Scientist: The target is a DUF4326 domain-containing protein from a marine sediment metagenome.

Target sequence: MRTRVTNIRYTFIDTRLIGTIRIDRTTIFGNPFKIKKGCTRKQSIEKFKSYFYNRIKTDKVFRQRIKALGGHVLGCWCKPLLCHGDIIVEYLDSENEKKKTYNRIG

Starting minibinder sequence: MKKEIKVILFMLKWAKENNVPLDEEPYEGVKQHVKELKKSANEEQKKFLELAQKLFEDILARVYEDEDAGKPLNKKDKKQVDELEEFYKKYLQ

Structure prediction before any mutation:
């Protein structure tokens, strides 16, 4: 199953989204870089990308928790706009491609 | 359209009923989304969306202006959510 991002607001009416894992600021998966005057959505996500990959490299517990998101629906408040969840999905897809390459060399 | 309006109402009801602490994160994106939705809305749908947009703008202004960040919706906000719900039930259901 492929990891994907939905907007949390749809979980209020759509029972097919039961099991959506929140990745908003209330969780450890959140983007701490607030959108405000002087920080656009793009700038916030760029800051998150640097922060995220540094934390993936240096924090084993965070890395393990992020990897456990694979195959789930993730909930943010941003979709269909750009979202830090897109960075998380990119990472998880990249990890799956490495596993496929390794397993197919048999 | 009908799904988008219902979702906006239910999001606002969730924030009201659970005293959700104010932050920009739930409201910045949906405010932009409402602007797009209004382009294809009928008269009643557009009225709902205009009222919701006003509420989002009021919330965001307080979040950025001072220490209201982290506080629940105030009494005026909650009344506006109730009015949106009544409008929805009467005209849009």
């Amino acid at each position: 199953m492929r990891t994907r991002v939905t907007n949390i607001r749809y979980t209020f009416i759509d029972t097919r989204l039961i099991g959506t894992i929140r990745i908003d600021r209330t969780t450890i998966f959140g983007n701490p870089f607030k959108i405000k005057k002087g920080c656009t959505r793009k700038q916030s996500i760029e800051k998150f990308k640097s922060y995220f990959y540094n934390r993936i490299k240096t924090d084993k517990v965070f890395r393990q928790r992020i990897k456990a998101l694979g195959g789930h629906v993730l909930g943010c408040w941003c979709k269909p706009l750009l979202c830090h969840g897109d960075i998380i999905v990119e990472y998880l897809d990249s990890e799956n491609e490495k596993k496929k390459t390794y397993n197919r060399i048999g | 359209m009908k799904k988008e309006i219902k979702v906006i109402l239910f999001m606002l009801k969730w924030a009201k009923e659970n005293n959700v602490p104010l932050d920009e994160e739930p409201y910045e994106g949906v405010k932009q989304h409402v602007k797009e939705l209004k382009k294809s809305a009928n008269e009643e749908q557009k009225k709902f969306l205009e009222l919701a947009q006003k509420l989002f703008e009021d919330i965001l202004a307080r979040v950025y202006e001072d220490e209201d960040a982290g506080k629940p919706l105030n009494k005026k906000d909650k009344k506006q959510v109730d009015e949106l719900e009544e409008f929805y039930k009467k005209y849009l259901q």

All structures and binding effects here are computed rather than measured.

The first mutant is P26A, in the binder's second helix, where Pro26 rests against the target's Trp77. Would it be predicted to help or hurt the interaction?

Colleague: Hurt, and badly. The mutant has no reliable predicted placement on the target. Alanine may offer too little nonpolar surface to cover the tryptophan ring.

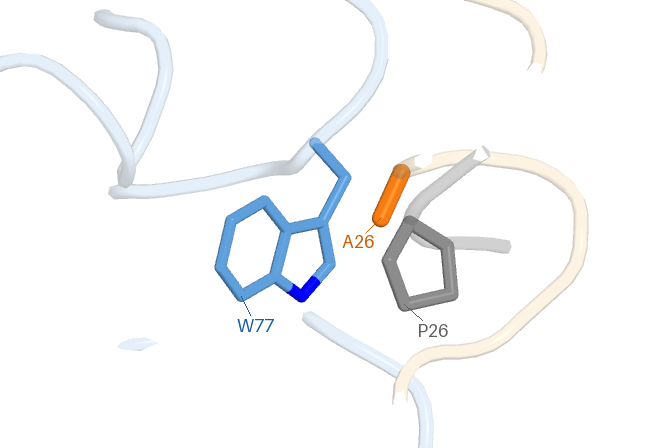
P26A beside target Trp77, with the old side chain in gray, the new one in orange and the target in blue. The close-ups each come from a single predicted structure, whose polar contacts are dashed; the discussion ignores those that don't recur across predictions.

Scientist: Binder Asp23, in a loop, forms salt bridges with target Arg25 and Lys34. Does D23K tend to improve or spoil predicted binding?

Colleague: It spoils it severely, and no dependable complex emerges. Lysine puts a positive charge beside two others, probably turning attraction into repulsion.

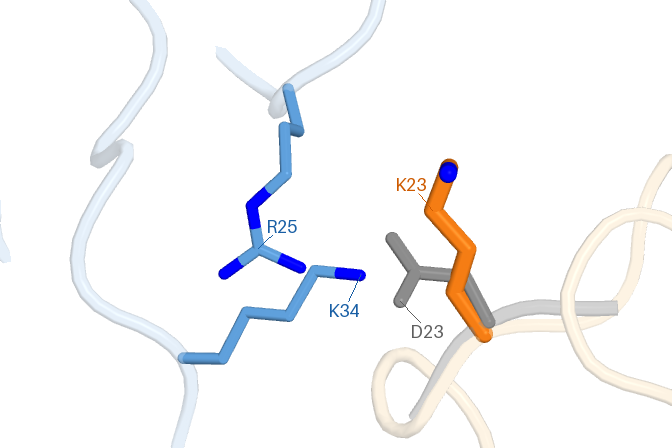
D23K laid onto the earlier design's pose, with target Arg25 and Lys34.

Scientist: Binder Glu24, in the second helix, makes a salt bridge to target Arg25, touches Lys34 and Ile35, and hydrogen bonds to the Ile35 backbone. Would ordering E24P give me a better binder?

Colleague: No, a much worse one is predicted, with no clear binding mode. Proline cannot supply the salt bridge or a side-chain hydrogen bond, and it may also distort the local backbone.

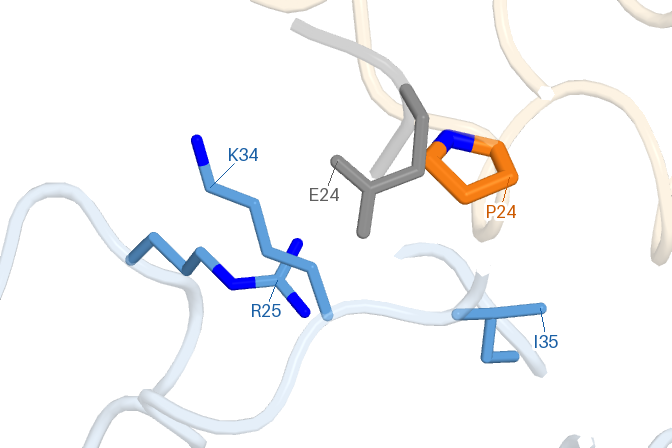
E24P with target Arg25, Lys34 and Ile35.

Scientist: Next door, binder Glu25 lies against target Asp24, Arg25 and Trp77. It hydrogen bonds to the Arg25 backbone but sits near Asp24's negative charge. True or false: E25W would favor modelled binding.

Colleague: False; it would strongly disfavor it, leaving the placement uncertain. Losing the backbone hydrogen bond may cost more than relieving the repulsion gains.

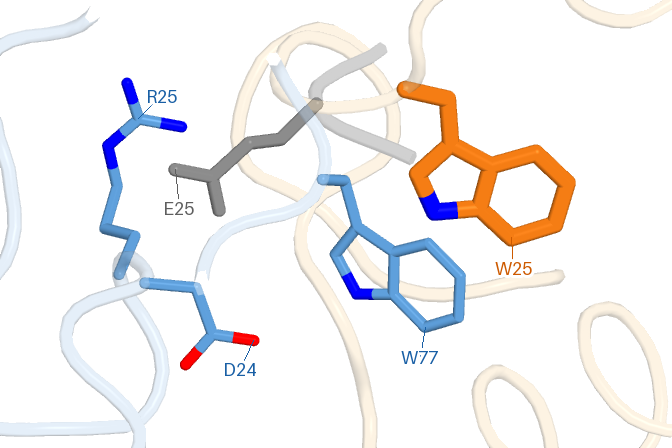
E25W with target Asp24, Arg25 and Trp77.

Scientist: Now take V7I, E24Q and E28R together. Binder Val7, in the first helix, nestles among target Arg9, Tyr10 and Ile13. Binder Glu24 pairs with target Arg25, and binder Glu28 touches target Ile35. Help or hurt?

Colleague: They are predicted to hurt greatly, with no trustworthy pose. Removing two acids and adding an arginine probably suits this basic surface poorly, though no single substitution can be blamed.

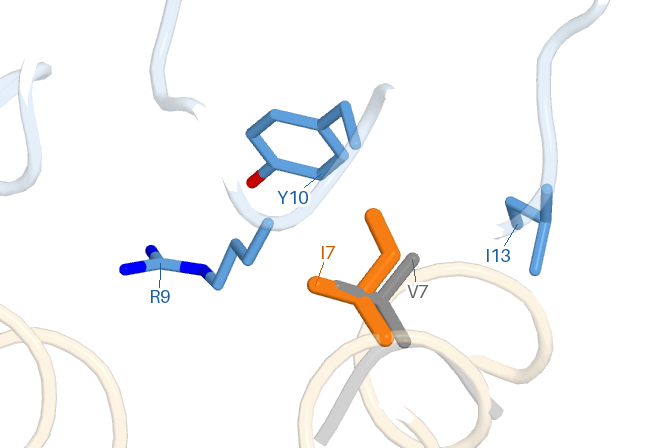
V7I laid onto the earlier design's pose, with target Arg9, Tyr10 and Ile13.

Scientist: Back at binder Pro26, against target Trp77, does P26L improve or spoil predicted binding?

Colleague: It improves it, making this the best design so far, so Leu26 carries forward. Leucine keeps the Trp77 contact. Elsewhere, binder Glu28 gains a salt bridge to target Arg41, binder Gln32 meets target Pro80, and binder His33 hydrogen bonds to target Arg9. Binder Asp23 loses its bridge to target Lys34, and binder Tyr64 leaves target Lys36. Given the alanine result, I infer that a larger nonpolar side chain suits Trp77 and lets the helix settle differently.

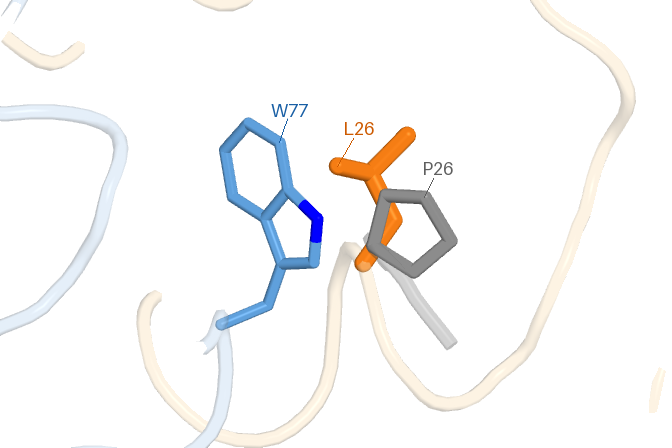
P26L with target Trp77.

Scientist: Next come K3M, E28D and E65D. Binder Lys3, in the first helix, touches target Ile13 near the positive Arg16. Binder Glu28 contacts target Ile35 and Arg41, while binder Glu65, in a loop, grazes target Lys37. Would ordering this give me a better binder than I have now?

Colleague: Yes, a better one is predicted, and all three join Leu26 in the best design so far. Binder Met3 lies against target Tyr10 and Ile13, binder Asp28 keeps both partners, and binder Asp65 has no stable contact. Binder Tyr64 regains target Lys36, while binder Gln32 loses target Pro80. Trading a repelled charge for nonpolar contact is a plausible reason, but Met3's share is not isolated.

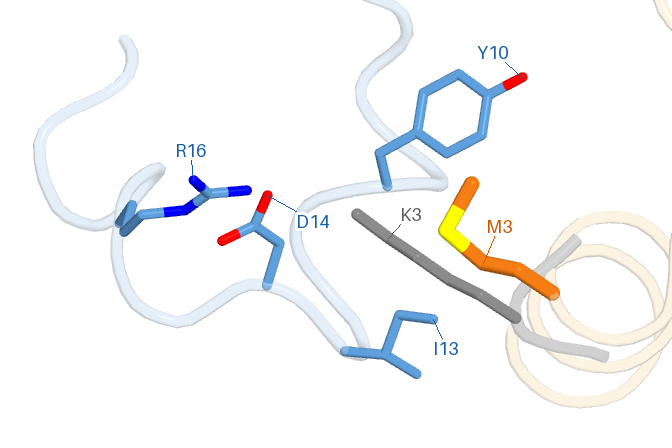
K3M with target Tyr10, Ile13, Asp14 and Arg16.

Scientist: Binder Glu4, in the first helix, leans on target Tyr10 and hydrogen bonds to it. True or false: relative to the best design so far, E4A would favor binding.

Colleague: False; predicted binding falls sharply, and the complex becomes ill defined. Alanine cannot accept that hydrogen bond through its side chain, which may leave this end of the helix unanchored.

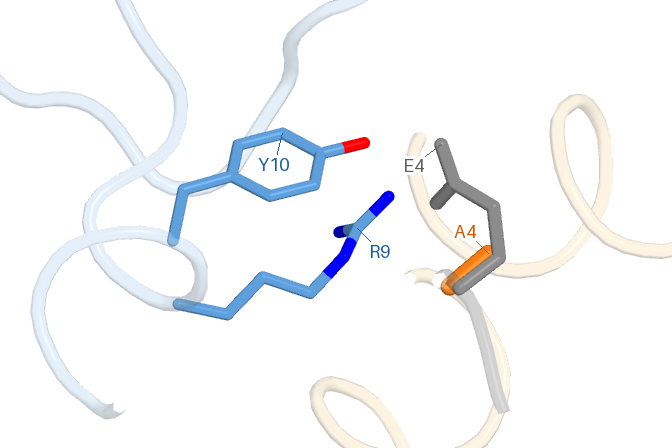
E4A laid onto the earlier design's pose, with target Arg9 and Tyr10.

Scientist: E4Q, E24D and E25R replace the binder glutamates that hydrogen bond to target Tyr10, the Ile35 backbone and the Arg25 backbone, respectively. Would they help or hurt?

Colleague: Hurt, by a wide margin in the prediction, which finds no convincing arrangement. An arginine beside the target's own Arg25 could be repelled, but the other two substitutions may contribute.

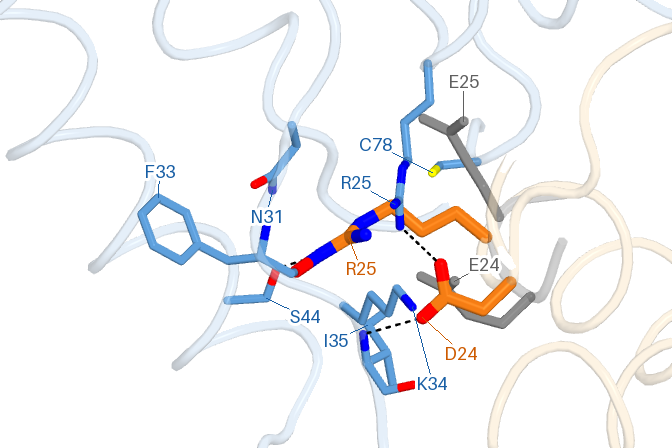
E25R and E24D with nearby target residues, including Arg25, Lys34 and Ile35.

Scientist: E24H alone replaces the binder glutamate that holds target Arg25, Lys34 and Ile35. Does it tend to improve or spoil computed binding?

Colleague: It tends to spoil it, though less drastically than E24P. Binder His24 only touches target Ile35, without the salt bridge or backbone hydrogen bond, and binder Asp23 loses its packing against target Arg25. Binder Glu25 now bridges to that arginine, and binder Gln32 and His33 reach target Pro80 and Tyr10, respectively. Those gains may partly cushion the loss.

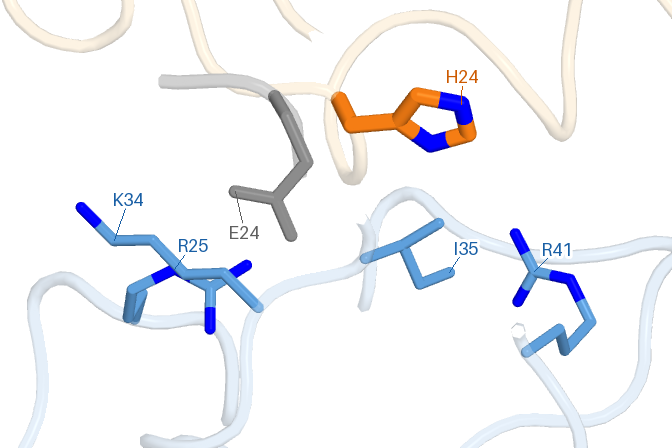
E24H with target Arg25, Lys34, Ile35 and Arg41.

Scientist: Consider M11R, E24V and V30Q. Binder Met11, in the first helix, sits among target Arg9, Phe12 and Trp77. Binder Glu24 bridges to target Arg25, and binder Val30, in the second helix, touches target Arg9. Would I be ordering a better binder?

Colleague: No, expect a far worse one, without a reliable pose. Arginine brings charge into a largely nonpolar site beside target Arg9, and valine removes a salt bridge. Either could matter, as could the polar glutamine.

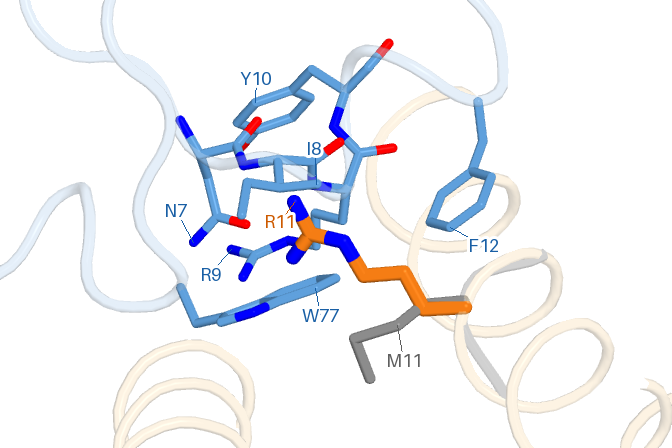
M11R laid onto the earlier design's pose, with target residues including Arg9, Phe12 and Trp77.

Scientist: Binder Val7 meets target Arg9, Tyr10 and Ile13, binder Glu24 holds target Arg25, and binder Leu26 covers target Trp77. True or false: V7F, E24P and L26E together would favor binding.

Colleague: False; they heavily disfavor modelled binding, and the binder's position is unresolved. E24P is already damaging alone in the starting design. Phenylalanine may add crowding, and glutamate is probably a poor partner for the tryptophan.

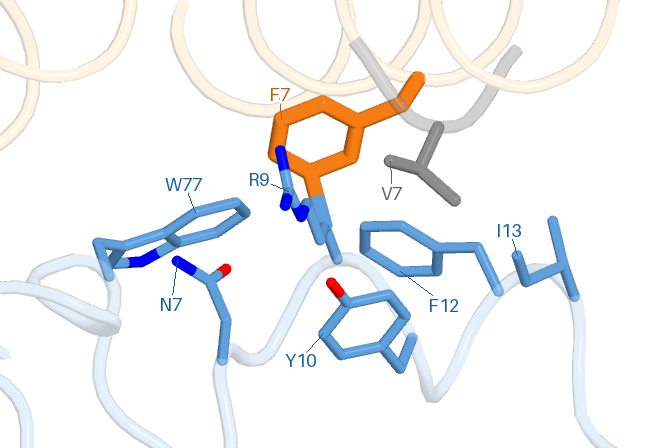
V7F with target residues including Arg9, Tyr10 and Ile13.

Scientist: What about M3G, E4R and E24D? Binder Met3 touches target Tyr10 and Ile13, binder Glu4 bonds to that tyrosine, and binder Glu24 spans target Arg25, Lys34 and Ile35. Help or hurt?

Colleague: Hurt, with a large predicted drop. Binder Gly3 only brushes target Ile13. Yet binder Arg4 still hydrogen bonds to target Tyr10, and binder Asp24 keeps the salt bridge and backbone hydrogen bond, though it stops packing against target Ile35. Reduced packing and glycine's tendency to loosen helices may be responsible, but the effects cannot be separated.

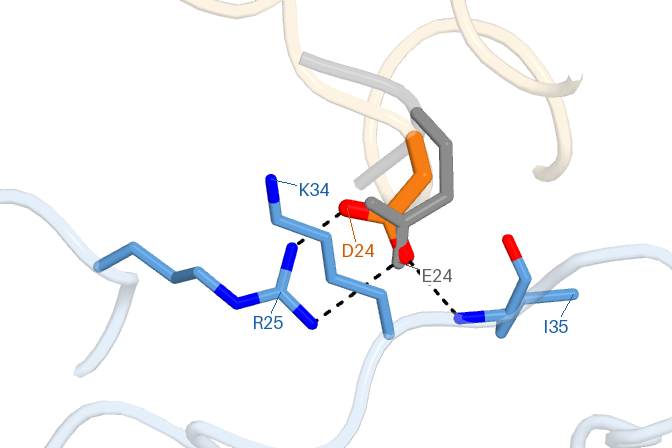
E24D with target Arg25, Lys34 and Ile35.

Scientist: Binder Tyr64, in the third helix, rests on target Ile35 and Lys36. Is Y64K expected to improve or spoil binding?

Colleague: To spoil it considerably, with no credible docked structure. Lysine gives up the broad aromatic surface and may be repelled by target Lys36.

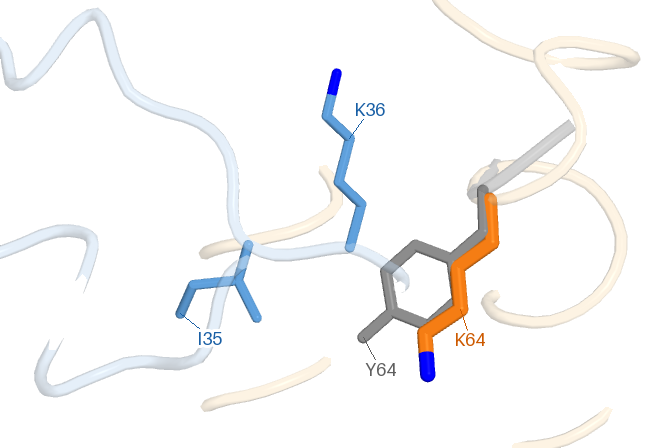
Y64K laid onto the earlier design's pose, with target Ile35 and Lys36.

Scientist: V7T, D23E and E24L alter the binder valine beside target Arg9, Tyr10 and Ile13, plus both acids paired with target Arg25. Would ordering that give me a better binder?

Colleague: No, the prediction is a much worse binder whose placement is doubtful. Leucine cannot form a salt bridge, glutamate lengthens the remaining acid's reach, and threonine adds polarity at a packed site. Any of these might contribute.

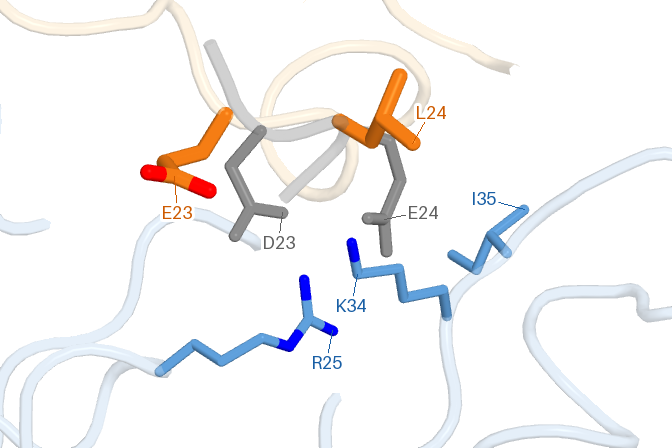
E24L and D23E laid onto the earlier design's pose, with target Arg25, Lys34 and Ile35.

Scientist: Binder Glu25 still sits near target Asp24 and Trp77 while bonding to the Arg25 backbone. True or false: E25A would favor predicted binding.

Colleague: False; it would greatly disfavor it, and no firm pose appears. Since small alanine and large tryptophan both fare badly, bulk alone is an unlikely explanation. Glutamate's hydrogen bond seems worth the nearby like charge.

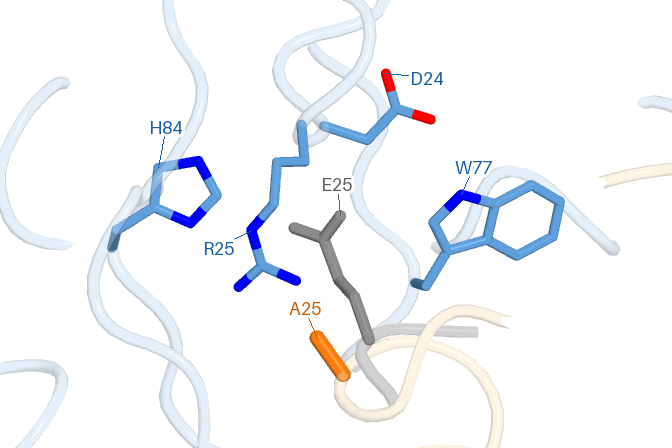
E25A laid onto the earlier design's pose, with target Asp24, Arg25, Trp77 and His84.

Scientist: Would V7L alone help or hurt, where binder Val7 fits against target Arg9, Tyr10 and Ile13?

Colleague: It hurts computed binding a great deal. Leucine touches the same target residues, but binder Met3 loses target Tyr10, and binder Met11 and Val30 both lose target Arg9. The longer side chain may act as a wedge, holding its neighbors off the surface.

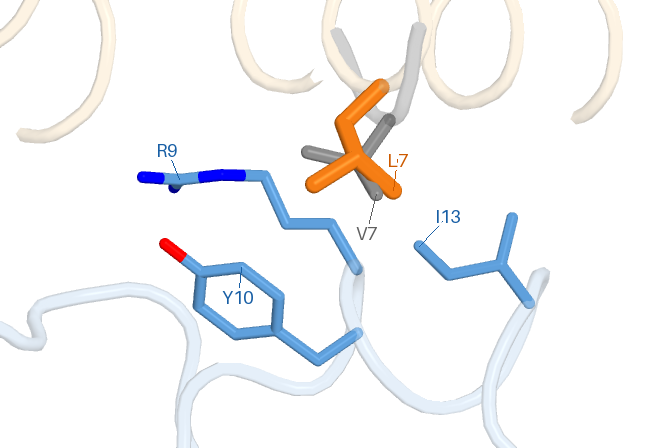
V7L with target Arg9, Tyr10 and Ile13.

Scientist: E25F replaces the binder glutamate lying against target Asp24, Arg25 and Trp77. Does it improve or spoil predicted binding?

Colleague: It spoils it markedly. The ring contacts target Arg25, Ile35, Arg41 and Cys78, but the backbone hydrogen bond and Trp77 contact disappear. Binder Met3, Asp23 and His33 also lose some packing, although His33 gains some against target Arg9. Apparently the new surface cannot replace the polar anchor.

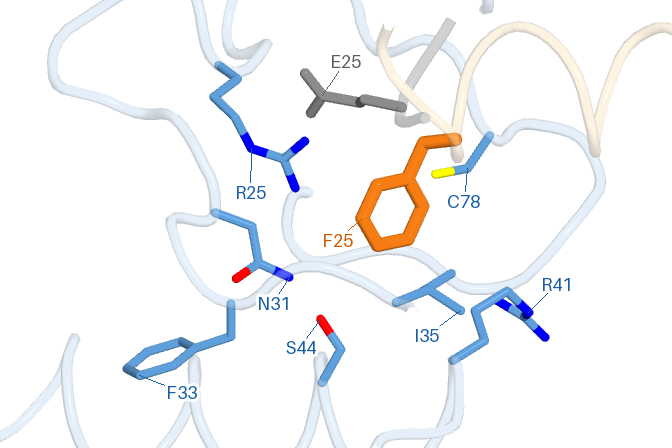
E25F with target residues including Arg25, Ile35, Arg41 and Cys78.

Scientist: E4I replaces the binder glutamate that touches and hydrogen bonds to target Tyr10. Would ordering it give me a better binder?

Colleague: No, a far worse one is predicted, with no settled position on the target. Taken with E4A, this suggests that nonpolar bulk cannot stand in for the hydrogen bond.

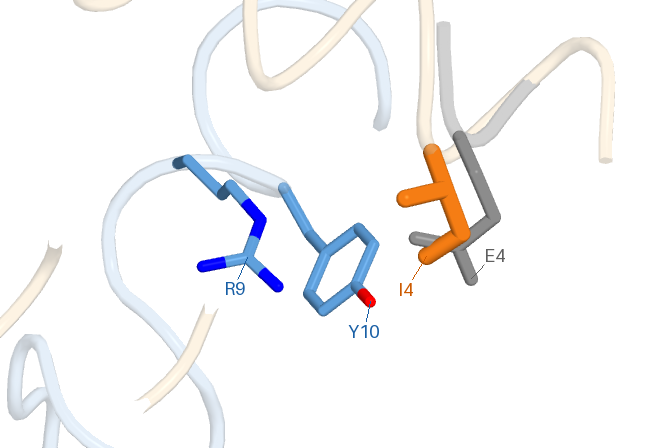
E4I laid onto the earlier design's pose, with target Arg9 and Tyr10.

Scientist: Which design is best overall?

Colleague: The one carrying K3M, P26L, E28D and E65D. It is predicted to bind far better than the start, and its interface is modelled with confidence.

Final sequence: MKMEIKVILFMLKWAKENNVPLDEELYDGVKQHVKELKKSANEEQKKFLELAQKLFEDILARVYDDEDAGKPLNKKDKKQVDELEEFYKKYLQ

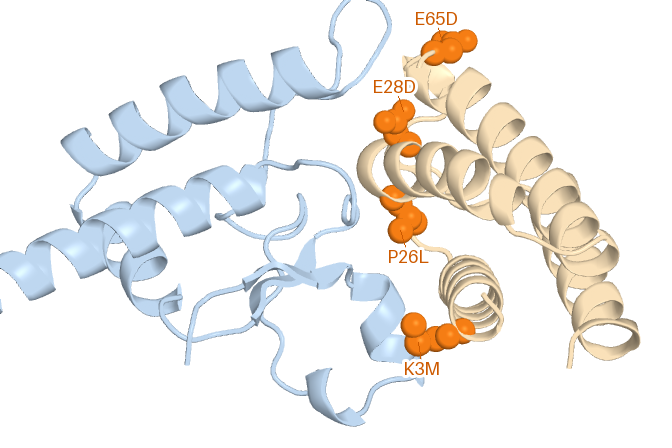
The whole final complex, with the target in pale blue, the binder in pale orange and side chains that differ from the start as orange spheres.

Scientist: What does this target want from a binder?

Colleague: The predictions favor a fitted nonpolar face against target Arg9, Tyr10, Phe12, Ile13 and Trp77. Binder Met3, Val7, Phe10, Met11, Trp14, Leu26 and Val30 supply it. Size matters: position 7 prefers compact valine to leucine, while position 26 prefers leucine to proline or alanine.

They also favor precisely placed acids on the binder: Glu4 for target Tyr10, Asp23 and Glu24 for target Arg25, Glu25 for that arginine's backbone, and an acid at 28 for target Arg41. Binder Glu24 also bonds to the backbone of target Ile35, and binder Tyr64 lays its ring against target Ile35 and Lys36.

Avoid positive charges facing the target's arginines and lysines, extra bulk at binder position 7, and nonpolar replacements for the hydrogen-bonding glutamates at binder positions 4, 24 and 25.